# Editing an antibody against a YdaS family helix-turn-helix protein

The starting design is an antibody Fv whose heavy and light chains sit against helices and adjoining loops of a YdaS family helix-turn-helix protein from Terasakiella. All structures and binding effects here, however believable, are computed predictions rather than measurements.

Target: MNDHLKEQAQQALKKALEPRGMKAAVSRAVGITIAAVSKWPVCPDEHVATVENVTGVSRQVLRPDLAEIFGKPPSAAE

Starting design: VH: EVKLEESGGGLVQPGGSMKLSCAASGFTFSKHIMDWVRQSPEKGLEWVAEILNEKNPGAIHYAESVKGRFTVSRDDSKSSVYLQMNSLRAEDTGIYYCSGDGFEYWGQGTLVTVSA VL: QVVLTQSPGIMSASPGEKVTITCSASSSIDEVYWFQQKPGTSPKLWIYSTSKLESGVPARFRGSGSGTSYSLTISRMEAEDAATYYCQQSGALPITFGGGTKLEIK

Predicted structure:
């Protein structure tokens, strides 16, 4: 993952977890501690779908470095 | 200024139904976790339900005592959250609070009395 | 479910006394929130993330703890601090509250 995409992923996760209580909600859904969620540098590959479901932030925004694996965003034309 | 205002409470018989509403203003509603909490002299504060976002079933959670009877929903375009209560029991009696932004904001509550 | 047990259930303190209210969890949790409630009003968020004071909360309040043991401390009781205090956890479902501690002024 190049440095530009890593920074985007880091900022996306920070913004997704910014609402009060959101770290706790993600921690419950994933089954780890709030402290562990707080240490994530980017949304982990294995938790992207869960974090999207909890936060409402799309997987393409959370992990722009994985965009080809996820396909086009839902609002993109085919 | 953030405001939460609950409405829809009142007197209802056991087995009856009631829908509570909570209207929100003064914050970006669509990004915030919304909860229902009830309070009674016998049980104190009791969490009832939580809705994290409008879209996803995995973003809705209930206390065990209300699962299958209560449904929480939200309409982000109206900045509102709702609690549909069915099969009401006497132990559901209490003041129902709408709480927003991870329990930072609370409405003044609406009284629900379940009595024959 | 995580049961939060508050102690004491009721207490009185004179102006200037140090007050400590405890919240014990039945299993380890990451953090607690504290709420203040006065009669006829809704709860107010008072302390979040165990130790962080909500805006407008007097500096005489302190939250601390970890694991299963948490506390709210008032360094010097004032008349306006008379209220019921509740701890809460949201790190595990169901979200649970403590039974409350009613703090009265002597």

Numbering runs sequentially along each chain, not by an antibody convention. Target Arg20 forms salt bridges with heavy Glu104 and light Glu54, and target Arg28 forms one with heavy Glu50. CDR-H1 covers target Gly21 and Met22, CDR-H2 reaches Ala25, Asn53 and Val54, and CDR-L1 meets Thr33 and Ile34.

Each round edits the best design so far, called the reference, and is judged against it.

## Round 1: light Asp30 to Leu

Problem: Light Asp30, in CDR-L1, lies against target Thr33 and Ile34 and hydrogen-bonds to the Ile34 backbone. What does a nonpolar residue of similar shape do here?

Solution: The variant scores far below the reference and has no reliable pose. Leucine's side chain cannot hydrogen-bond, so it probably leaves the target backbone without a partner.

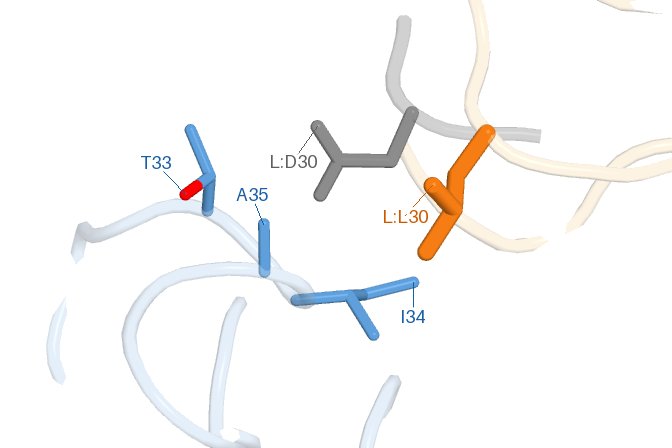
Light Asp30 to Leu beside target Thr33, Ile34 and Ala35, with the old side chain gray, the new one orange and target residues blue. Throughout, dashed lines are the polar contacts of just the one model drawn; only those that persist from model to model count as bonds in the text.

## Round 2: heavy Leu52 to Gly, heavy Gly102 to Asn

Problem: Heavy Leu52, in CDR-H2, rests on target Ala25 and Val54, while heavy Gly102, in CDR-H3, grazes target Arg20. How does removing one side chain and adding another play out?

Solution: The modelled interface deteriorates sharply, leaving the pose uncertain. Lost nonpolar packing or crowding near target Arg20 could be responsible.

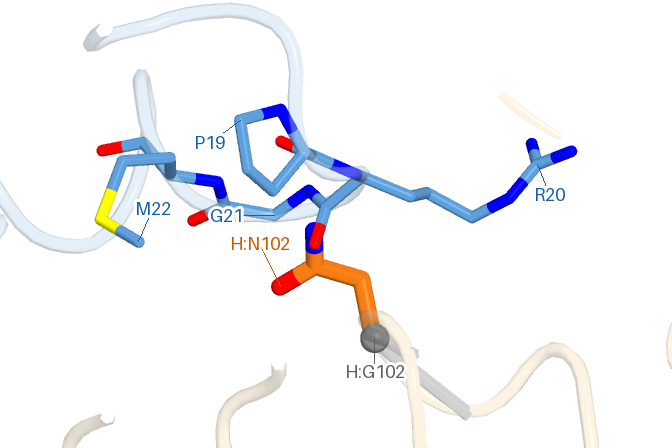
Heavy Gly102 to Asn, overlaid on the reference pose near target Pro19, Arg20, Gly21 and Met22.

## Round 3: heavy Gly102 to Pro, light Gly91 to Val

Problem: Heavy Gly102 brushes target Arg20, and light Gly91, in CDR-L3, brushes target Arg28 and Ile34. What follows from replacing both?

Solution: The pair ranks much worse, with no dependable placement. Glycine permits backbone shapes that proline and valine resist, so either loop may be distorted.

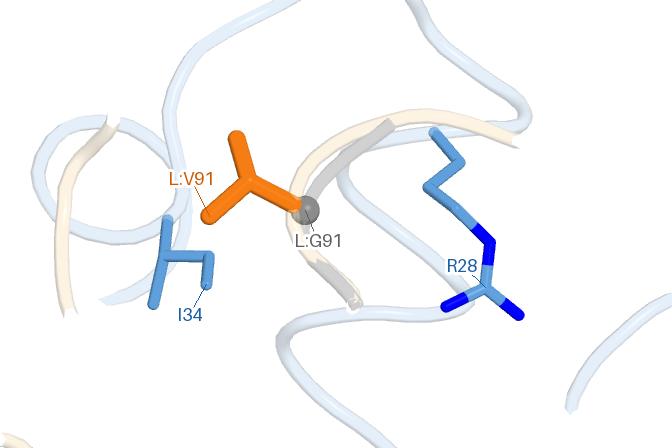
Light Gly91 to Val, overlaid on the reference pose near target Arg28 and Ile34.

## Round 4: light Glu31 to Trp

Problem: Light Glu31, in CDR-L1, leans on target Ile34. How does a large aromatic residue compare?

Solution: This is expected to be a far weaker binder, and its pose is unresolved. Although the contact is with a nonpolar residue, the site may prefer glutamate's flexibility or charge.

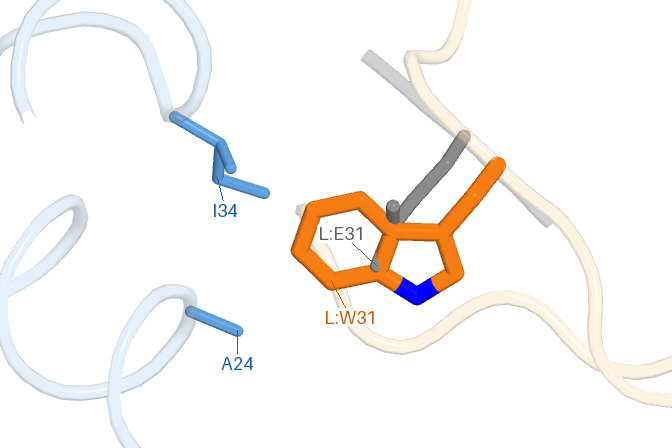
Light Glu31 to Trp with target Ala24 and Ile34.

## Round 5: heavy Glu104 to Ile, light Ser90 to Tyr

Problem: Heavy Glu104, in CDR-H3, lies along target Arg20 and pairs with its charge. Light Ser90, in CDR-L3, hydrogen-bonds through its backbone to target Arg28. What is the combined effect?

Solution: The edits are predicted to destabilize the complex, and no clear pose emerges. Isoleucine cannot make the salt bridge and tyrosine may be too bulky, but their effects cannot be separated.

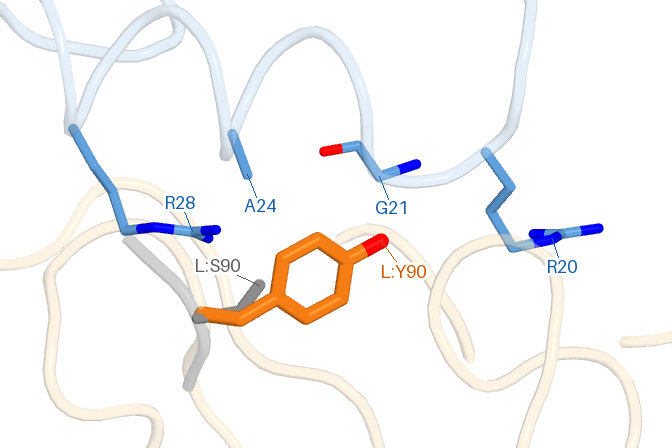
Light Ser90 to Tyr, overlaid on the reference pose near target Arg20, Gly21, Ala24 and Arg28.

## Round 6: heavy Ile33 to Val

Problem: Heavy Ile33, in CDR-H1, covers target Gly21 and Met22. What difference does one carbon fewer make?

Solution: Valine scores below the reference, without a settled pose. It keeps the branching and nonpolar character, so the likely problem is shorter reach.

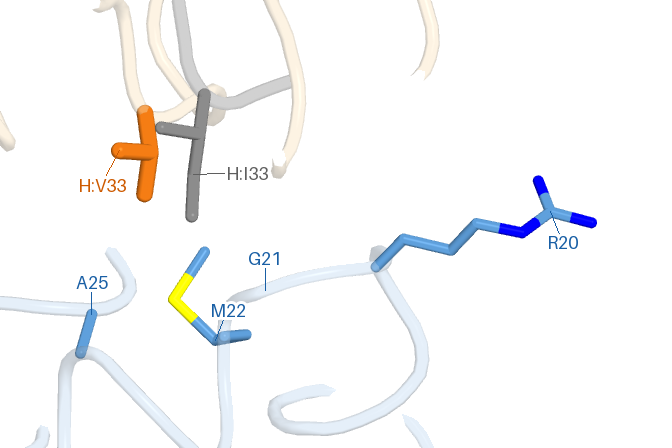
Heavy Ile33 to Val with target Arg20, Gly21, Met22 and Ala25.

## Round 7: light Asp30 to Leu, light Ser90 to Leu

Problem: Light Asp30 touches target Thr33 and bonds to the Ile34 backbone, while light Ser90's backbone bonds to target Arg28. How do two leucines fare?

Solution: The design ranks far worse and cannot be placed reliably. Light Leu30 alone has a similar effect in round 1, so little can be inferred about light Leu90.

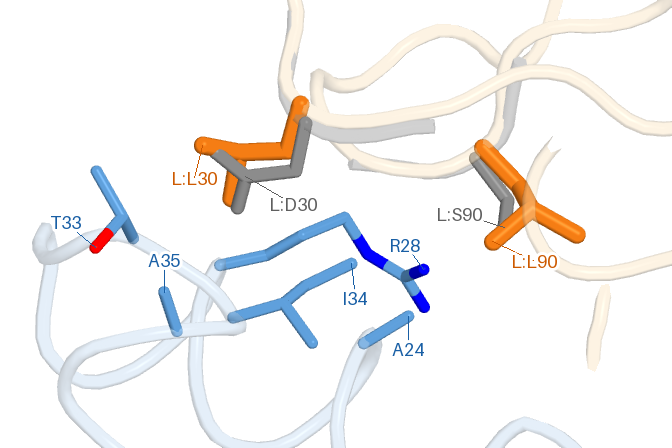
Light Asp30 to Leu and Ser90 to Leu, overlaid on the reference pose near target Ala24, Arg28, Thr33, Ile34 and Ala35.

## Round 8: heavy Asn56 to Tyr

Problem: Heavy Asn56, in CDR-H2, touches target Asn53 and hydrogen-bonds to its backbone. What changes with an aromatic ring?

Solution: The modelled interface improves, and heavy Tyr56 enters the reference. It gives up the old bond but hydrogen-bonds to target Glu52 and spreads across Glu52, Asn53 and Gly56. Heavy Asn53 also gains contact with target Gly56. Broader coverage of this helix end probably explains the gain.

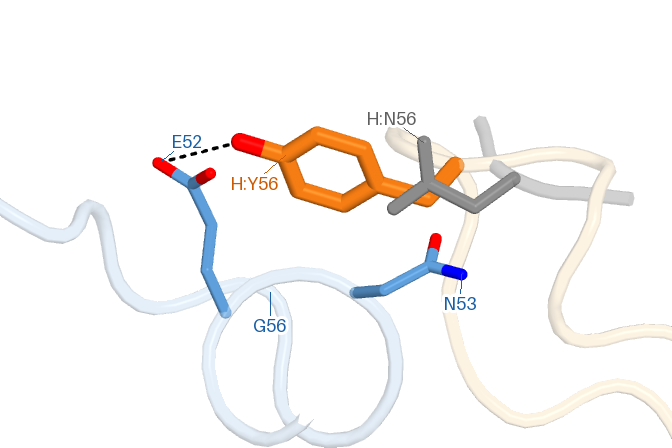
Heavy Asn56 to Tyr with target Glu52, Asn53 and Gly56.

## Round 9: heavy Lys55 to Phe, light Tyr48 to His

Problem: Heavy Lys55, in CDR-H2, touches target Gly56 and hydrogen-bonds to its backbone. Light Tyr48, in the framework, lies against target Arg20. Where do these edits leave the design?

Solution: A weaker binder is expected. Light His48 keeps the Arg20 contact and adds a hydrogen bond, but heavy Phe55 makes no lasting contact. Heavy Leu52 shifts from target Ala25 and Val54 to Met22, and heavy Asn53 loses its bond to the target Asn53 backbone. Loosening of CDR-H2 may outweigh the new bond, though neither edit is isolated.

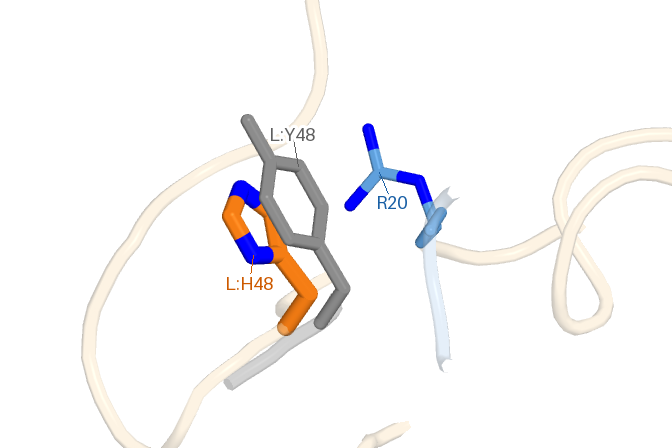
Light Tyr48 to His with target Arg20.

## Round 10: heavy Leu52 to Gly

Problem: Heavy Leu52 sits against target Ala25 and Val54. What does this edit do alone?

Solution: It is predicted to destabilize the complex severely, and the pose becomes unreliable. Glycine presumably leaves a gap over the nonpolar patch, which could also account for round 2.

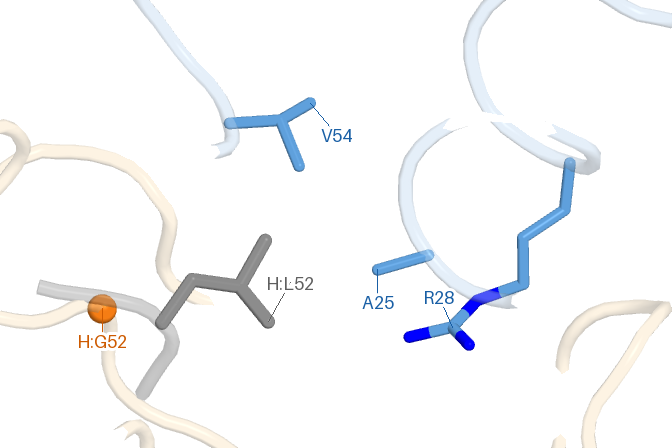
Heavy Leu52 to Gly, overlaid on the reference pose near target Ala25, Arg28 and Val54.

## Round 11: heavy Glu50 to Ala

Problem: Heavy Glu50, in CDR-H2, forms a salt bridge with target Arg28. How does a small neutral residue compare?

Solution: Alanine scores far below the reference, with no trustworthy pose. The arginine probably needs its acidic partner.

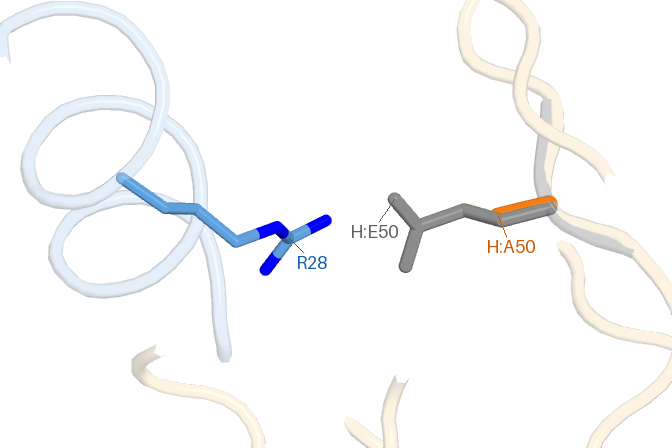
Heavy Glu50 to Ala, overlaid on the reference pose near target Arg28.

## Round 12: light Asp30 to Gly, light Leu93 to Val

Problem: Light Asp30 contacts target Thr33 and bonds to the Ile34 backbone. Light Leu93, in CDR-L3, flanks target Arg28. What happens when both shrink?

Solution: The modelled interface deteriorates greatly, and the placement is uncertain. Glycine removes the acidic group and valine may cover the arginine less well, so either could contribute.

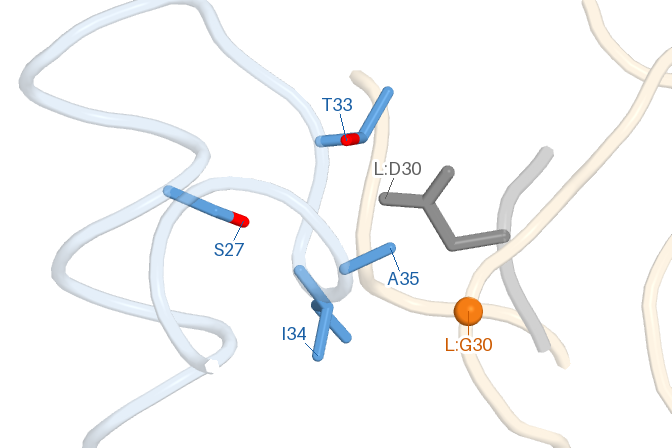
Light Asp30 to Gly with target Ser27, Thr33, Ile34 and Ala35.

## Round 13: light Glu31 to Ile

Problem: Light Glu31 rests against target Ile34. How does a compact nonpolar residue fare?

Solution: Isoleucine ranks much worse and yields no clear pose. Two differently sized nonpolar replacements now fare poorly, suggesting that glutamate's charge or flexibility matters, though its packing contact alone does not explain why.

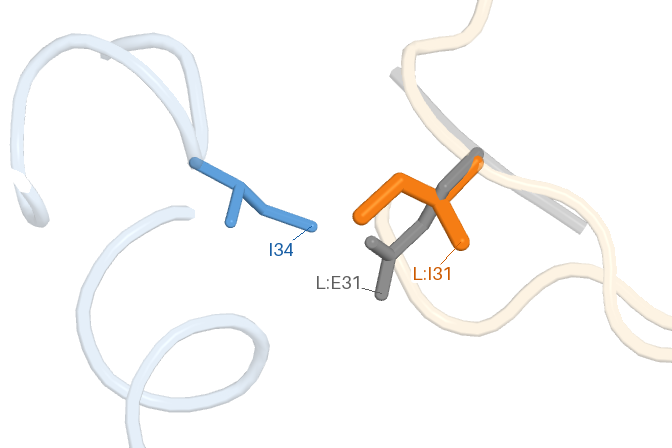
Light Glu31 to Ile with target Ile34.

## Round 14: heavy Asp101 to Val

Problem: Heavy Asp101, in CDR-H3, hydrogen-bonds to the backbone of target Arg20. What does a nonpolar replacement do?

Solution: Valine is predicted to stabilize the complex and is carried forward. It only skims target Arg20, and light Tyr33 loses contact with that residue, while heavy His32 gains contact with target Pro19. These contacts do not clearly explain the gain. Possibly aspartate costs more to strip of water than its bond repays.

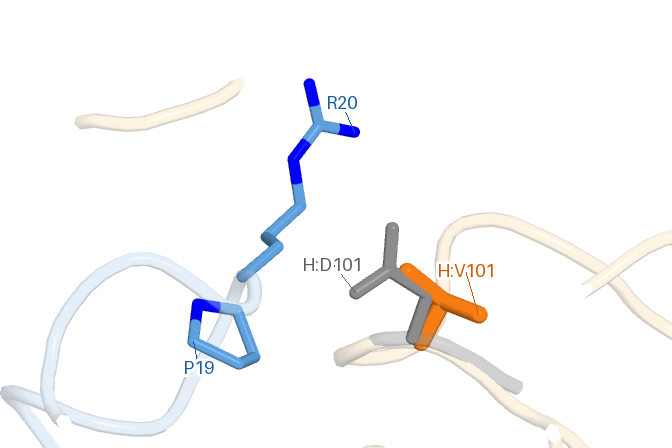
Heavy Asp101 to Val with target Pro19 and Arg20.

## Round 15: heavy Leu52 to Ile, light Asp30 to Glu

Problem: Heavy Leu52 meets target Ala25 and Val54, while light Asp30 meets Thr33 and Ile34 and bonds to the Ile34 backbone. What comes of two conservative edits?

Solution: The pair scores above the reference, and both edits are kept. Heavy Ile52 holds target Val54 and trades Ala25 for Met22. Light Glu30 retains the old contacts and adds a hydrogen bond to the Ala35 backbone. A longer acid plausibly suits the exposed backbone NH groups at the start of this helix, but either edit could supply the gain.

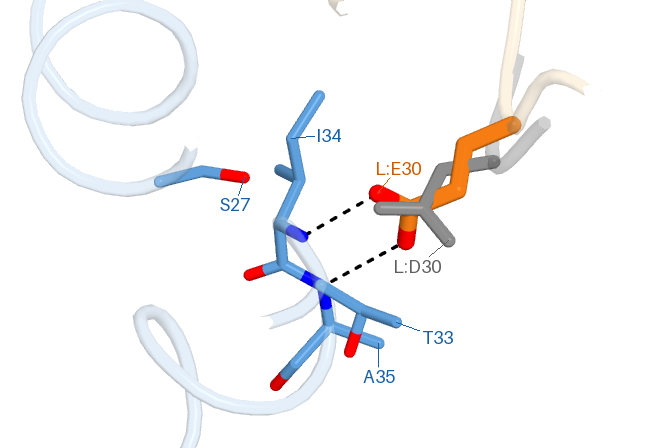
Light Asp30 to Glu with target Ser27, Thr33, Ile34 and Ala35.

## Round 16: light Lys52 to Asn, light Ser90 to Ile

Problem: Light Lys52, in CDR-L2, has no persistent target contact, and light Ser90 bonds through its backbone to target Arg28. How does the design respond?

Solution: It ranks about level with the reference, so neither edit is kept. Light Asn52 also makes no lasting contact. Light Ile90 adds contact with target Ala24 and preserves the Arg28 bond, probably because that bond uses the main chain.

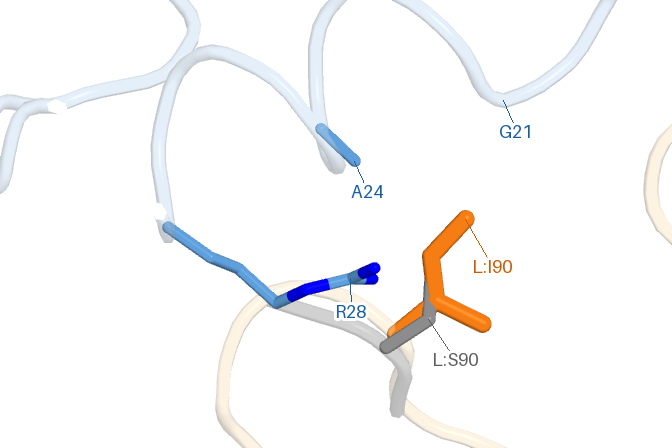
Light Ser90 to Ile with target Gly21, Ala24 and Arg28.

## The resulting design

The best design comes from round 15 and carries heavy Leu52 to Ile, Asn56 to Tyr and Asp101 to Val, plus light Asp30 to Glu. It ranks far better than the start and has a well-defined predicted interface. Heavy Tyr56 keeps its packing here, though not its hydrogen bond to target Glu52.

Final design: VH: EVKLEESGGGLVQPGGSMKLSCAASGFTFSKHIMDWVRQSPEKGLEWVAEIINEKYPGAIHYAESVKGRFTVSRDDSKSSVYLQMNSLRAEDTGIYYCSGVGFEYWGQGTLVTVSA VL: QVVLTQSPGIMSASPGEKVTITCSASSSIEEVYWFQQKPGTSPKLWIYSTSKLESGVPARFRGSGSGTSYSLTISRMEAEDAATYYCQQSGALPITFGGGTKLEIK

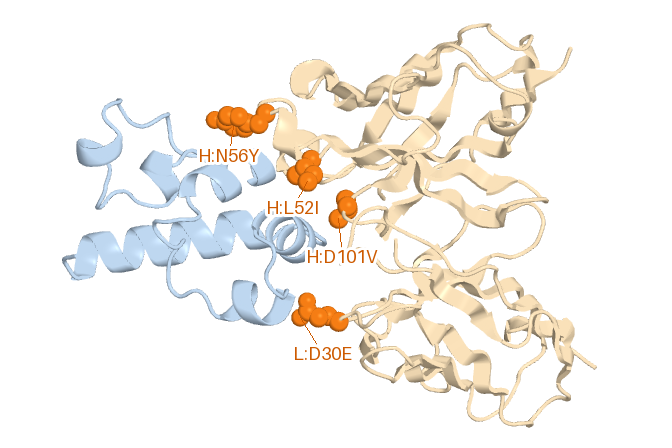
The whole final complex, with the target pale blue, the binder pale orange and side chains that differ from the start as orange spheres.

## What this target wants from a binder

The predictions favor acidic partners for the target's two interface arginines. Heavy Glu50 pairs with Arg28, alongside light Leu93 and the light Ser90 backbone. Heavy Glu104 and light Glu54 pair with Arg20, although neither is tested alone. Near target Thr33 to Ala35, the predictions favor an acid at light 30 to bond to the backbone, and glutamate at light 31.

Over target Gly21, Met22 and Val54, they favor full-sized aliphatic side chains: isoleucine at heavy 33 and isoleucine or leucine at heavy 52. Along target Glu52 to Gly56, the best model uses a broad tyrosine at heavy 56, with heavy Asn53 and Lys55 bonding to the target backbone. At heavy 101, valine is preferred to aspartate.

The predictions argue against nonpolar residues at light 30 or 31, removing the charge at heavy 50, and trimming heavy 33 or 52. Replacing heavy Gly102 or light Gly91 also calls for caution, though those edits appear only in combinations.